Client: The target is a tetratricopeptide repeat protein from an unclassified Nostoc: MSYYRSGIASNPDNIQLYHQALTIKPDDEQIHLQLGNALVRQNRFDDAIATYQTALQFHPENFEIHLELAKTLEEWH

The starting antibody Fv, numbered sequentially along each chain, is: VH: QVQLVQSGSELKKPGASVRISCKASGYTFTDYWMNWVRQAPGQGLEWMGWIDPEFGLTTYAQAFTGRFVFSLDTSVNTAYLQINSLEAGDTAVYYCARRLNKKTFGLAYWGQGTLVTVSS VL: QSALTQPPSASGSPGQSVTISCTGTSSDIGAYDFVSWYQQHPGSAPKLIIYEVSKRPSGVPDRFSGSKSGNTASLTVSGLQAEDEADYYCSSYDISTGLVFGGGTKLTVL

This is the structural model for those sequences.
């Protein structure tokens, strides 16, 4: 896991690294947030919405994920 | 032309499992979420959730966070719904559905539906 | 979870207009413009007739129109025809729960 966190820190726009990390730990809050944020930076708003929604199943009380999802929904439209 | 073709009807006993397939054609399979929608006989539509085929990330509606499993085989452009430990209340038509485009939740493309009948 | 409330039935005569309501909350219909409407004939899959409150997919006649005010969306079917007899469902998006449907309205053409 720390290998993937290091790779992500060095390559924050490499979506494949997030996918690999989430196959190992599918409920990781930080990886979901960082993946969603990376997708937003790439203007992939619908993919970011799906990412944040999956994260909310694991962490329904996480206000940061809710906030980023709400901001993304507004930017999507 | 976007098409979603589902597997045929199923007759099952309580406690069994079933797997419904939804084969997609006419678009890039990994570009769009696949939604699953349930309709019990004579009743309304229920959103069950979606799966993102690029990442395999799943979102289940709260009522479907147990015995219902979405999966994919991207090599054959097919989404799957598996229902485990079938109950009589699982008797319904199950639809796969895809959004109109990448900027809406509106479901424009539907499979023909798969009737699952659970009888003791 | 949010439920969208629709009248269970509606009716009109050929050539008339009928409006079907869909009432949600400030967290779904009131929050965003993600309202869709579906038409379903017996034995068939639903058909998308309105998305994003008021937009029509290609091939849907302009006698189908949508709007919203506050927490309530409306579908208006003008110039009623016999083939408009069907079940109609609204849907929206709730940020906490995802997609939601209304309970459906059976439209009868008298």
């Amino acid at each position: 896991m720390s290998y993937y966190r290091s790779g992500i820190a060095s390559n924050p726009d490499n979506i494949q690294l997030y996918h690999q990390a989430l196959t190992i730990k599918p409920d990781d809050e930080q990886i979901h947030l960082q993946l969603g944020n990376a997708l937003v930076r790439q203007n992939r708003f619908d993919d970011a919405i799906a990412t944040y929604q999956t994260a909310l199943q694991f962490h329904p009380e996480n206000f940061e994920i809710h906030l980023e999802l709400a901001k993304t929904l507004e930017e999507w439209h | 032309q976007v098409q979603l073709v589902q597997s045929g009807s199923e007759l099952k006993k309580p406690g069994a499992s079933v797997r419904i397939s939804c084969k997609a054609s006419g678009y890039t399979f990994t570009d769009y979420w696949m939604n699953w929608v349930r309709q019990a006989p004579g009743q309304g539509l229920e959103w069950m959730g979606w799966i993102d085929p690029e990442f395999g990330l799943t979102t289940y509606a709260q009522a479907f966070t147990g015995r219902f499993v979405f999966s994919l085989d991207t090599s054959v452009n097919t989404a799957y719904l598996q229902i485990n430990s079938l109950e009589a209340g699982d008797t319904a038509v199950y639809y796969c559905a895809r959004r109109l485009n990448k900027k809406t939740f509106g479901l424009a493309y539907w499979g023909q539906g798969t009737l699952v009948t659970v009888s003791s | 979870q949010s439920a969208l409330t629709q009248p269970p039935s509606a009716s009109g005569s050929p050539g008339q207009s009928v409006t079907i309501s869909c009432t949600g909350t400030s967290s779904d219909i009131g929050a965003y413009d993600f309202v869709s409407w579906y038409q379903q004939h017996p034995g068939s899959a639903p058909k998308l007739i309105i998305y994003e409150v008021s937009k029509r997919p290609s091939g849907v006649p302009d006698r189908f129109s949508g709007s919203k005010s506050g927490n309530t969306a409306s579908l208006t079917v003008s110039g009623l025809q016999a083939e408009d007899e069907a079940d109609y469902y609204c849907s929206s998006y709730d940020i906490s729960t995802g997609l939601v449907f209304g309970g459906g309205t059976k439209l009868t053409v008298l």

Consultant: Every structure and outcome here is computed by a prediction model, with no lab measurement behind it.

Client: The first trial is heavy-chain W33I/K102Q. W33, in CDR-H1, packs against target D46 and A50, while K102, in CDR-H3, rests on D46 and hydrogen-bonds through the backbone to target W76. If we make both substitutions, do we lose predicted affinity?

Consultant: Yes, it falls steeply, and no reliable complex emerges. Removing a broad ring and a positive charge beside an acidic residue could each hurt, but their effects cannot be separated. We keep the starting design.

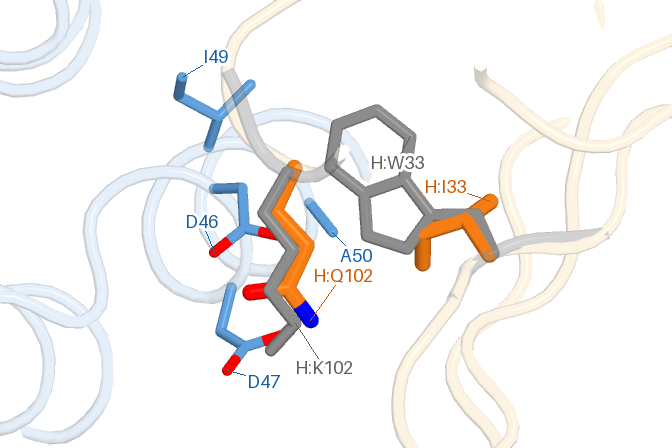
Heavy-chain W33I/K102Q overlaid on the earlier pose near target D46 and A50, with old side chains gray, new ones orange and target residues blue. The close-ups each come from a single predicted structure, whose polar contacts are dashed; only those that persist from model to model count as bonds in the text.

Client: Light-chain I95, in CDR-L3, lies against target L69, A70 and L73, with a backbone hydrogen bond to Q53. Gain, loss or no change from I95D?

Consultant: A large predicted loss, with no dependable binding mode. Aspartate probably suits this hydrophobic patch poorly, since it is shorter and its charge is costly to bury.

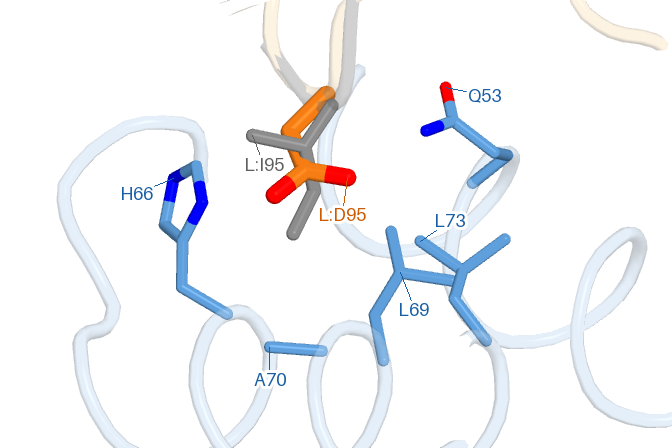
Light-chain I95D overlaid on the earlier pose, beside target L69, A70 and L73.

Client: Light-chain E52, in CDR-L2, hydrogen-bonds to target H77. Does a variant combining light-chain E52Y with I95V, at that same hydrophobic patch, lose affinity?

Consultant: Yes, predicted affinity drops sharply, and the model cannot place the antibody with confidence. Losing the glutamate's hydrogen bond or trimming the isoleucine might be responsible; this pair alone cannot say which.

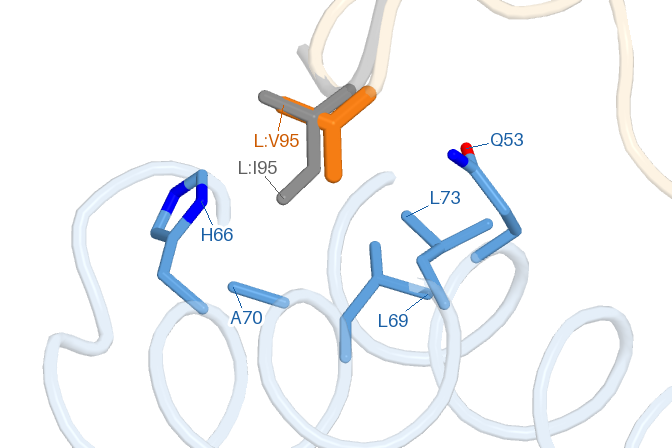
Light-chain I95V near target Q53, L69, A70 and L73.

Client: Light-chain F34, in CDR-L1, contacts target L73, W76 and H77, while light-chain S96, in CDR-L3, only grazes target H66. Is complex formation favoured or disfavoured by F34Y/S96N?

Consultant: Strongly disfavoured in the prediction, leaving no trustworthy structure. F34 is the more involved residue, and an added hydroxyl could crowd its neighbours, but S96N may also contribute.

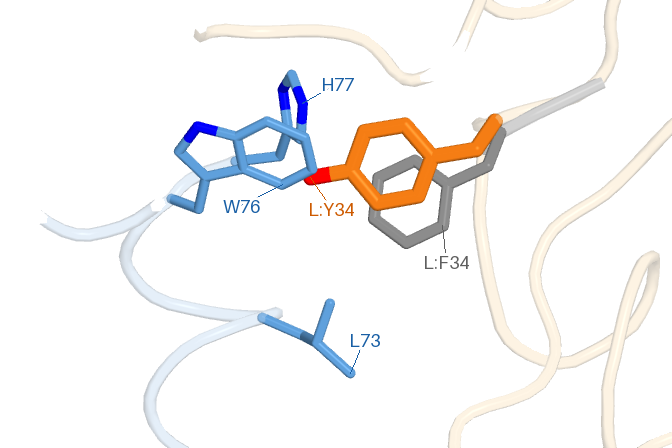
Light-chain F34Y overlaid on the earlier pose, beside target L73, W76 and H77.

Client: Heavy-chain F55, in CDR-H2, packs against target I15 and H19. Suppose F55L were present. Would this become a poorer binder?

Consultant: No, it is predicted to be about as good as before. Leucine only brushes target I15, H19, L39 and T51, so close packing by the ring seems dispensable in this design. The starting design remains the current lead.

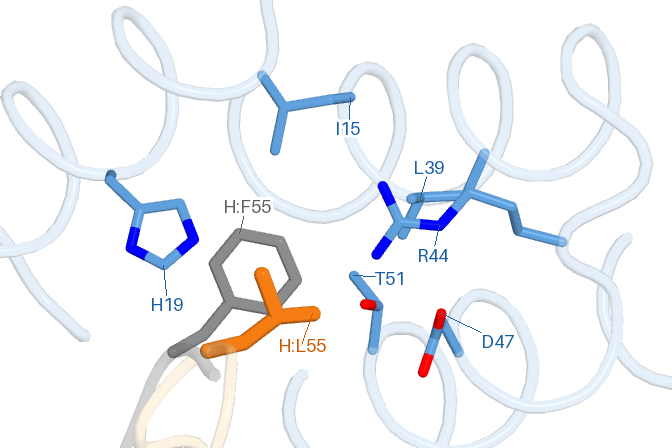
Heavy-chain F55L among target I15, H19, L39 and T51.

Client: Light-chain Y93, in CDR-L3, hydrogen-bonds to target Q53 and presses against both Q53 and L73. If we make Y93T, do we lose affinity?

Consultant: Yes, the predicted fall is large, and no convincing complex forms. Threonine keeps a hydroxyl, but probably lacks the reach to make that bond and the surface to replace the ring.

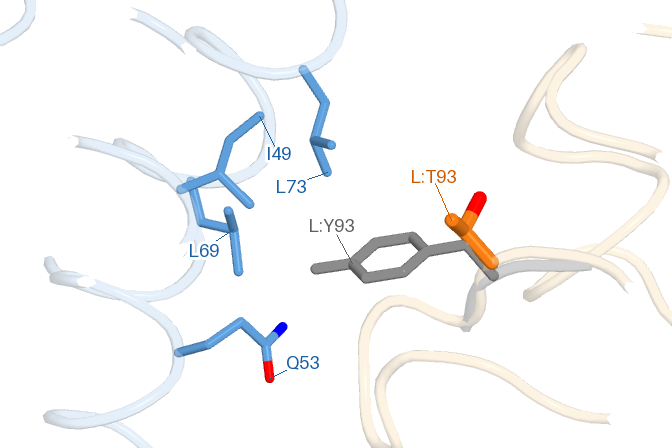
Light-chain Y93T overlaid on the earlier pose, near target Q53 and L73.

Client: Heavy-chain R99, in CDR-H3, lies against target D46 and forms a salt bridge with it. Gain, loss or no change from R99N?

Consultant: A heavy predicted loss, with the binding mode left uncertain. Asparagine is short and neutral, which suggests that D46 needs a partner with arginine's length, charge or both.

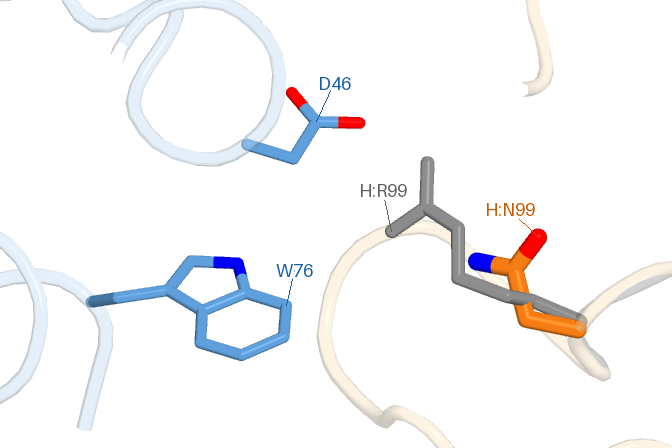
Heavy-chain R99N overlaid on the earlier pose, near target D46 and W76.

Client: Back to light-chain I95 and its contacts with target Q53, L69, A70 and L73. Does the variant with I95V alone lose affinity?

Consultant: Yes, much of its predicted affinity goes, along with any reliable pose. Valine is hydrophobic and just one carbon smaller, so the patch seems to demand a close fit as well. This substitution could account for the earlier E52Y/I95V result, leaving light-chain E52Y unresolved.

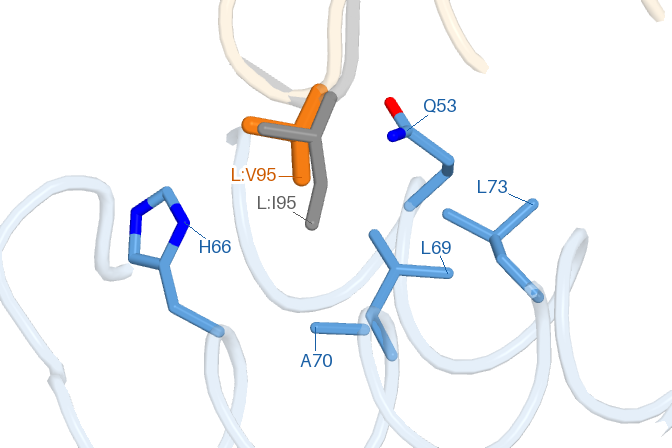
Light-chain I95V alone, facing target L69, A70 and L73.

Client: Heavy-chain D52, in CDR-H2, sits near the like charge of target D47. Is complex formation favoured or disfavoured by heavy-chain D52E together with light-chain I95Q, on the hydrophobic patch?

Consultant: Strongly disfavoured, the model says, and it finds no credible arrangement. Glutamate retains the negative charge, while glutamine puts a polar group where aspartate and valine both fare badly. I suspect I95Q, but nothing isolates it.

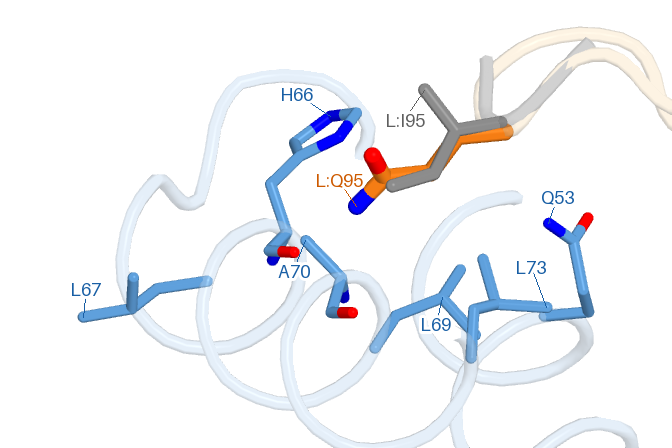
Light-chain I95Q near target Q53, L69, A70 and L73.

Client: Suppose heavy-chain D52H were present instead, replacing that aspartate beside target D47. Would this become a poorer binder?

Consultant: No, a better one by prediction. Histidine hydrogen-bonds to D47 and packs against it, and heavy-chain F55 picks up contacts with target L39 and D47. The likely reason is that a repulsion gives way to an attraction. This variant becomes the current lead.

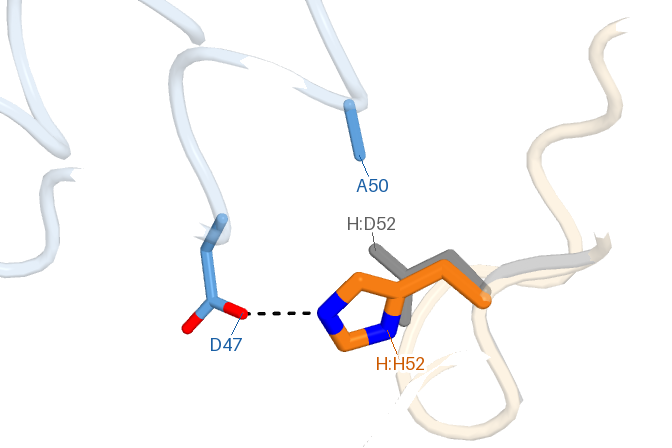
Heavy-chain D52H beside target D47 and A50.

Client: In the current lead, heavy-chain F55 touches target H19, L39 and D47. Heavy-chain K102 packs against and salt-bridges target D46, keeping its backbone bond to W76. If we make F55L/K102E, do we lose affinity?

Consultant: Yes, predicted affinity falls. Leucine makes a backbone hydrogen bond to H19 but gives up the ring's packing, and glutamate retains only the bond to W76. Reversing the charge beside D46 is the likelier cause, since F55L was tolerated earlier, though that was before D52H. Neither substitution is kept.

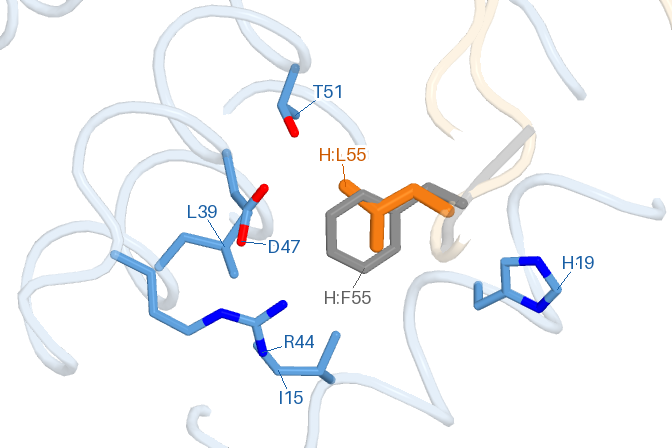
Heavy-chain F55L near target H19, L39 and D47.

Client: Light-chain Y32, in CDR-L1, rests on target L73. Gain, loss or no change from Y32W?

Consultant: A predicted gain. Tryptophan covers target A70 as well as L73, and its larger ring probably buries more of that hydrophobic surface. Heavy-chain F55 loses its contact with target D47, yet the design improves overall. Y32W joins heavy-chain D52H in the current lead.

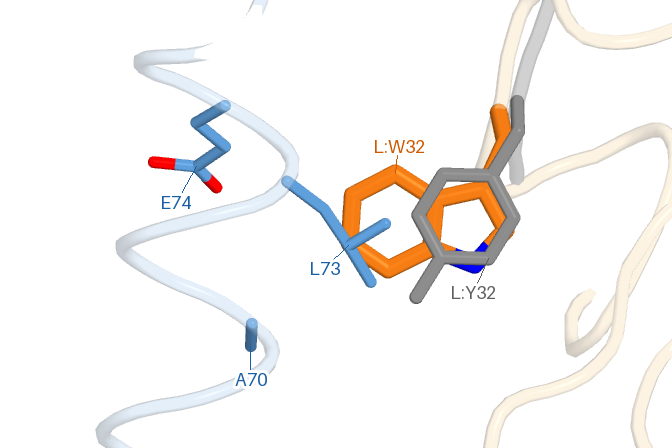
Light-chain Y32W beside target A70, L73 and E74.

Client: Heavy-chain L57, in CDR-H2, packs against target T51 and T54. Does the L57A variant lose affinity?

Consultant: No, predicted affinity is roughly preserved. Alanine still touches T54 but not T51, and heavy-chain F55 slips off target I15. The leucine apparently contributes little, and the current lead stands.

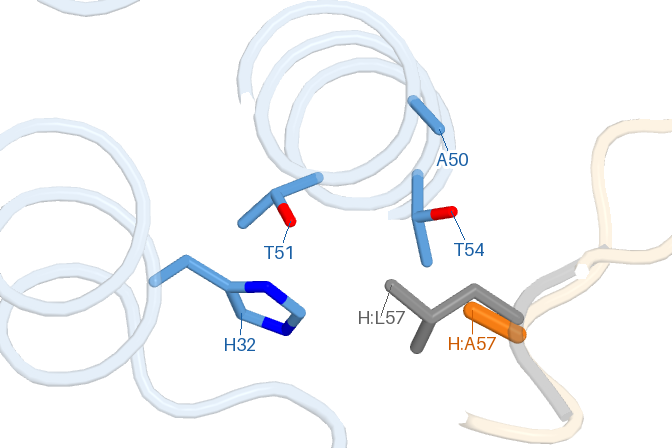
Heavy-chain L57A near target T51 and T54.

Client: Heavy-chain E54, also in CDR-H2, forms a salt bridge with target R44 while sitting near the like-charged D47. Is complex formation favoured or disfavoured by E54R/L57I, which also alters the contact with target T51 and T54?

Consultant: Strongly disfavoured in the model, with no dependable structure. Arginine would replace the salt bridge with repulsion from R44. That seems the likelier cause, as position 57 tolerates alanine, but isoleucine's branching could also interfere. We keep the current lead.

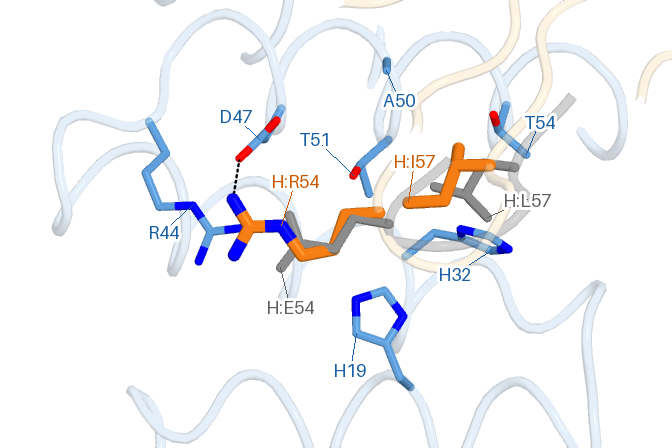
Heavy-chain E54R/L57I near target R44, D47, T51 and T54.

Client: Heavy-chain L57 still lies on target T51 and T54, and heavy-chain T59, in the same loop, now packs against target Q53. Suppose L57F/T59Y were present. Would this become a poorer binder?

Consultant: No, it is predicted to be a better one. F57 keeps both threonine contacts and extends to target L22, H32 and L35, while Y59 lies against Q53 and Q57. The rings plausibly cover surface the smaller residues leave unused, although the credit cannot be divided. Both are carried forward.

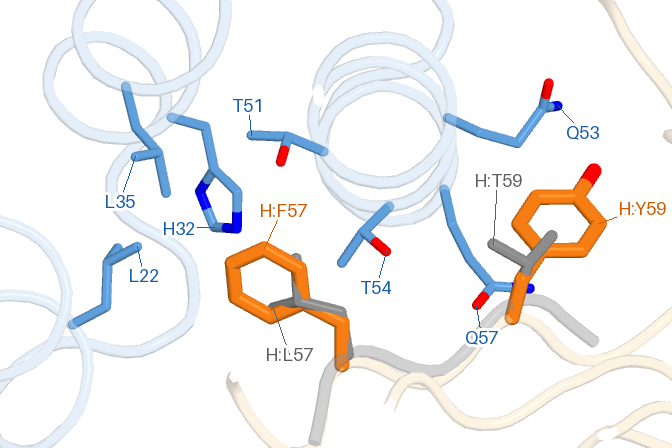
Heavy-chain L57F/T59Y among target L22, H32, L35, T51, Q53, T54 and Q57.

Client: Which design comes out best overall?

Consultant: That one, carrying heavy-chain D52H/L57F/T59Y and light-chain Y32W. It has a confidently modelled interface and is predicted to bind far better than the start: VH: QVQLVQSGSELKKPGASVRISCKASGYTFTDYWMNWVRQAPGQGLEWMGWIHPEFGFTYYAQAFTGRFVFSLDTSVNTAYLQINSLEAGDTAVYYCARRLNKKTFGLAYWGQGTLVTVSS VL: QSALTQPPSASGSPGQSVTISCTGTSSDIGAWDFVSWYQQHPGSAPKLIIYEVSKRPSGVPDRFSGSKSGNTASLTVSGLQAEDEADYYCSSYDISTGLVFGGGTKLTVL

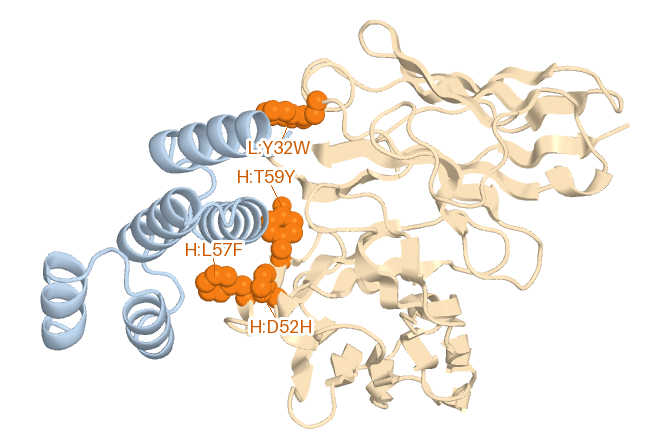
The whole final complex, with the target pale blue, the binder pale orange and side chains that differ from the start as orange spheres.

Client: What does this target want from a binder?

Consultant: The predictions favour close hydrophobic packing over target L69, A70 and L73. That means isoleucine at light-chain 95, tryptophan at light-chain 32, and tyrosine at light-chain 93, which also hydrogen-bonds to target Q53. Light-chain F34 and heavy-chain F105 continue the aromatic cover across target L73 and W76, though neither is tested alone.

Around target D46 and D47, they favour positive or hydrogen-bonding partners: heavy-chain R99 and H52, and probably K102, with W33 packing alongside. Heavy-chain E54 appears worth keeping for target R44. Aromatic residues at heavy-chain 57 and 59 are favoured as a pair, while heavy-chain 55 looks more forgiving.

They argue against shortening light-chain I95 or making it polar, shrinking light-chain Y93, and replacing heavy-chain R99 with a short neutral residue. Acidic side chains facing target D46 or D47 also look best avoided, unless, like heavy-chain E54, they have a positive partner of their own.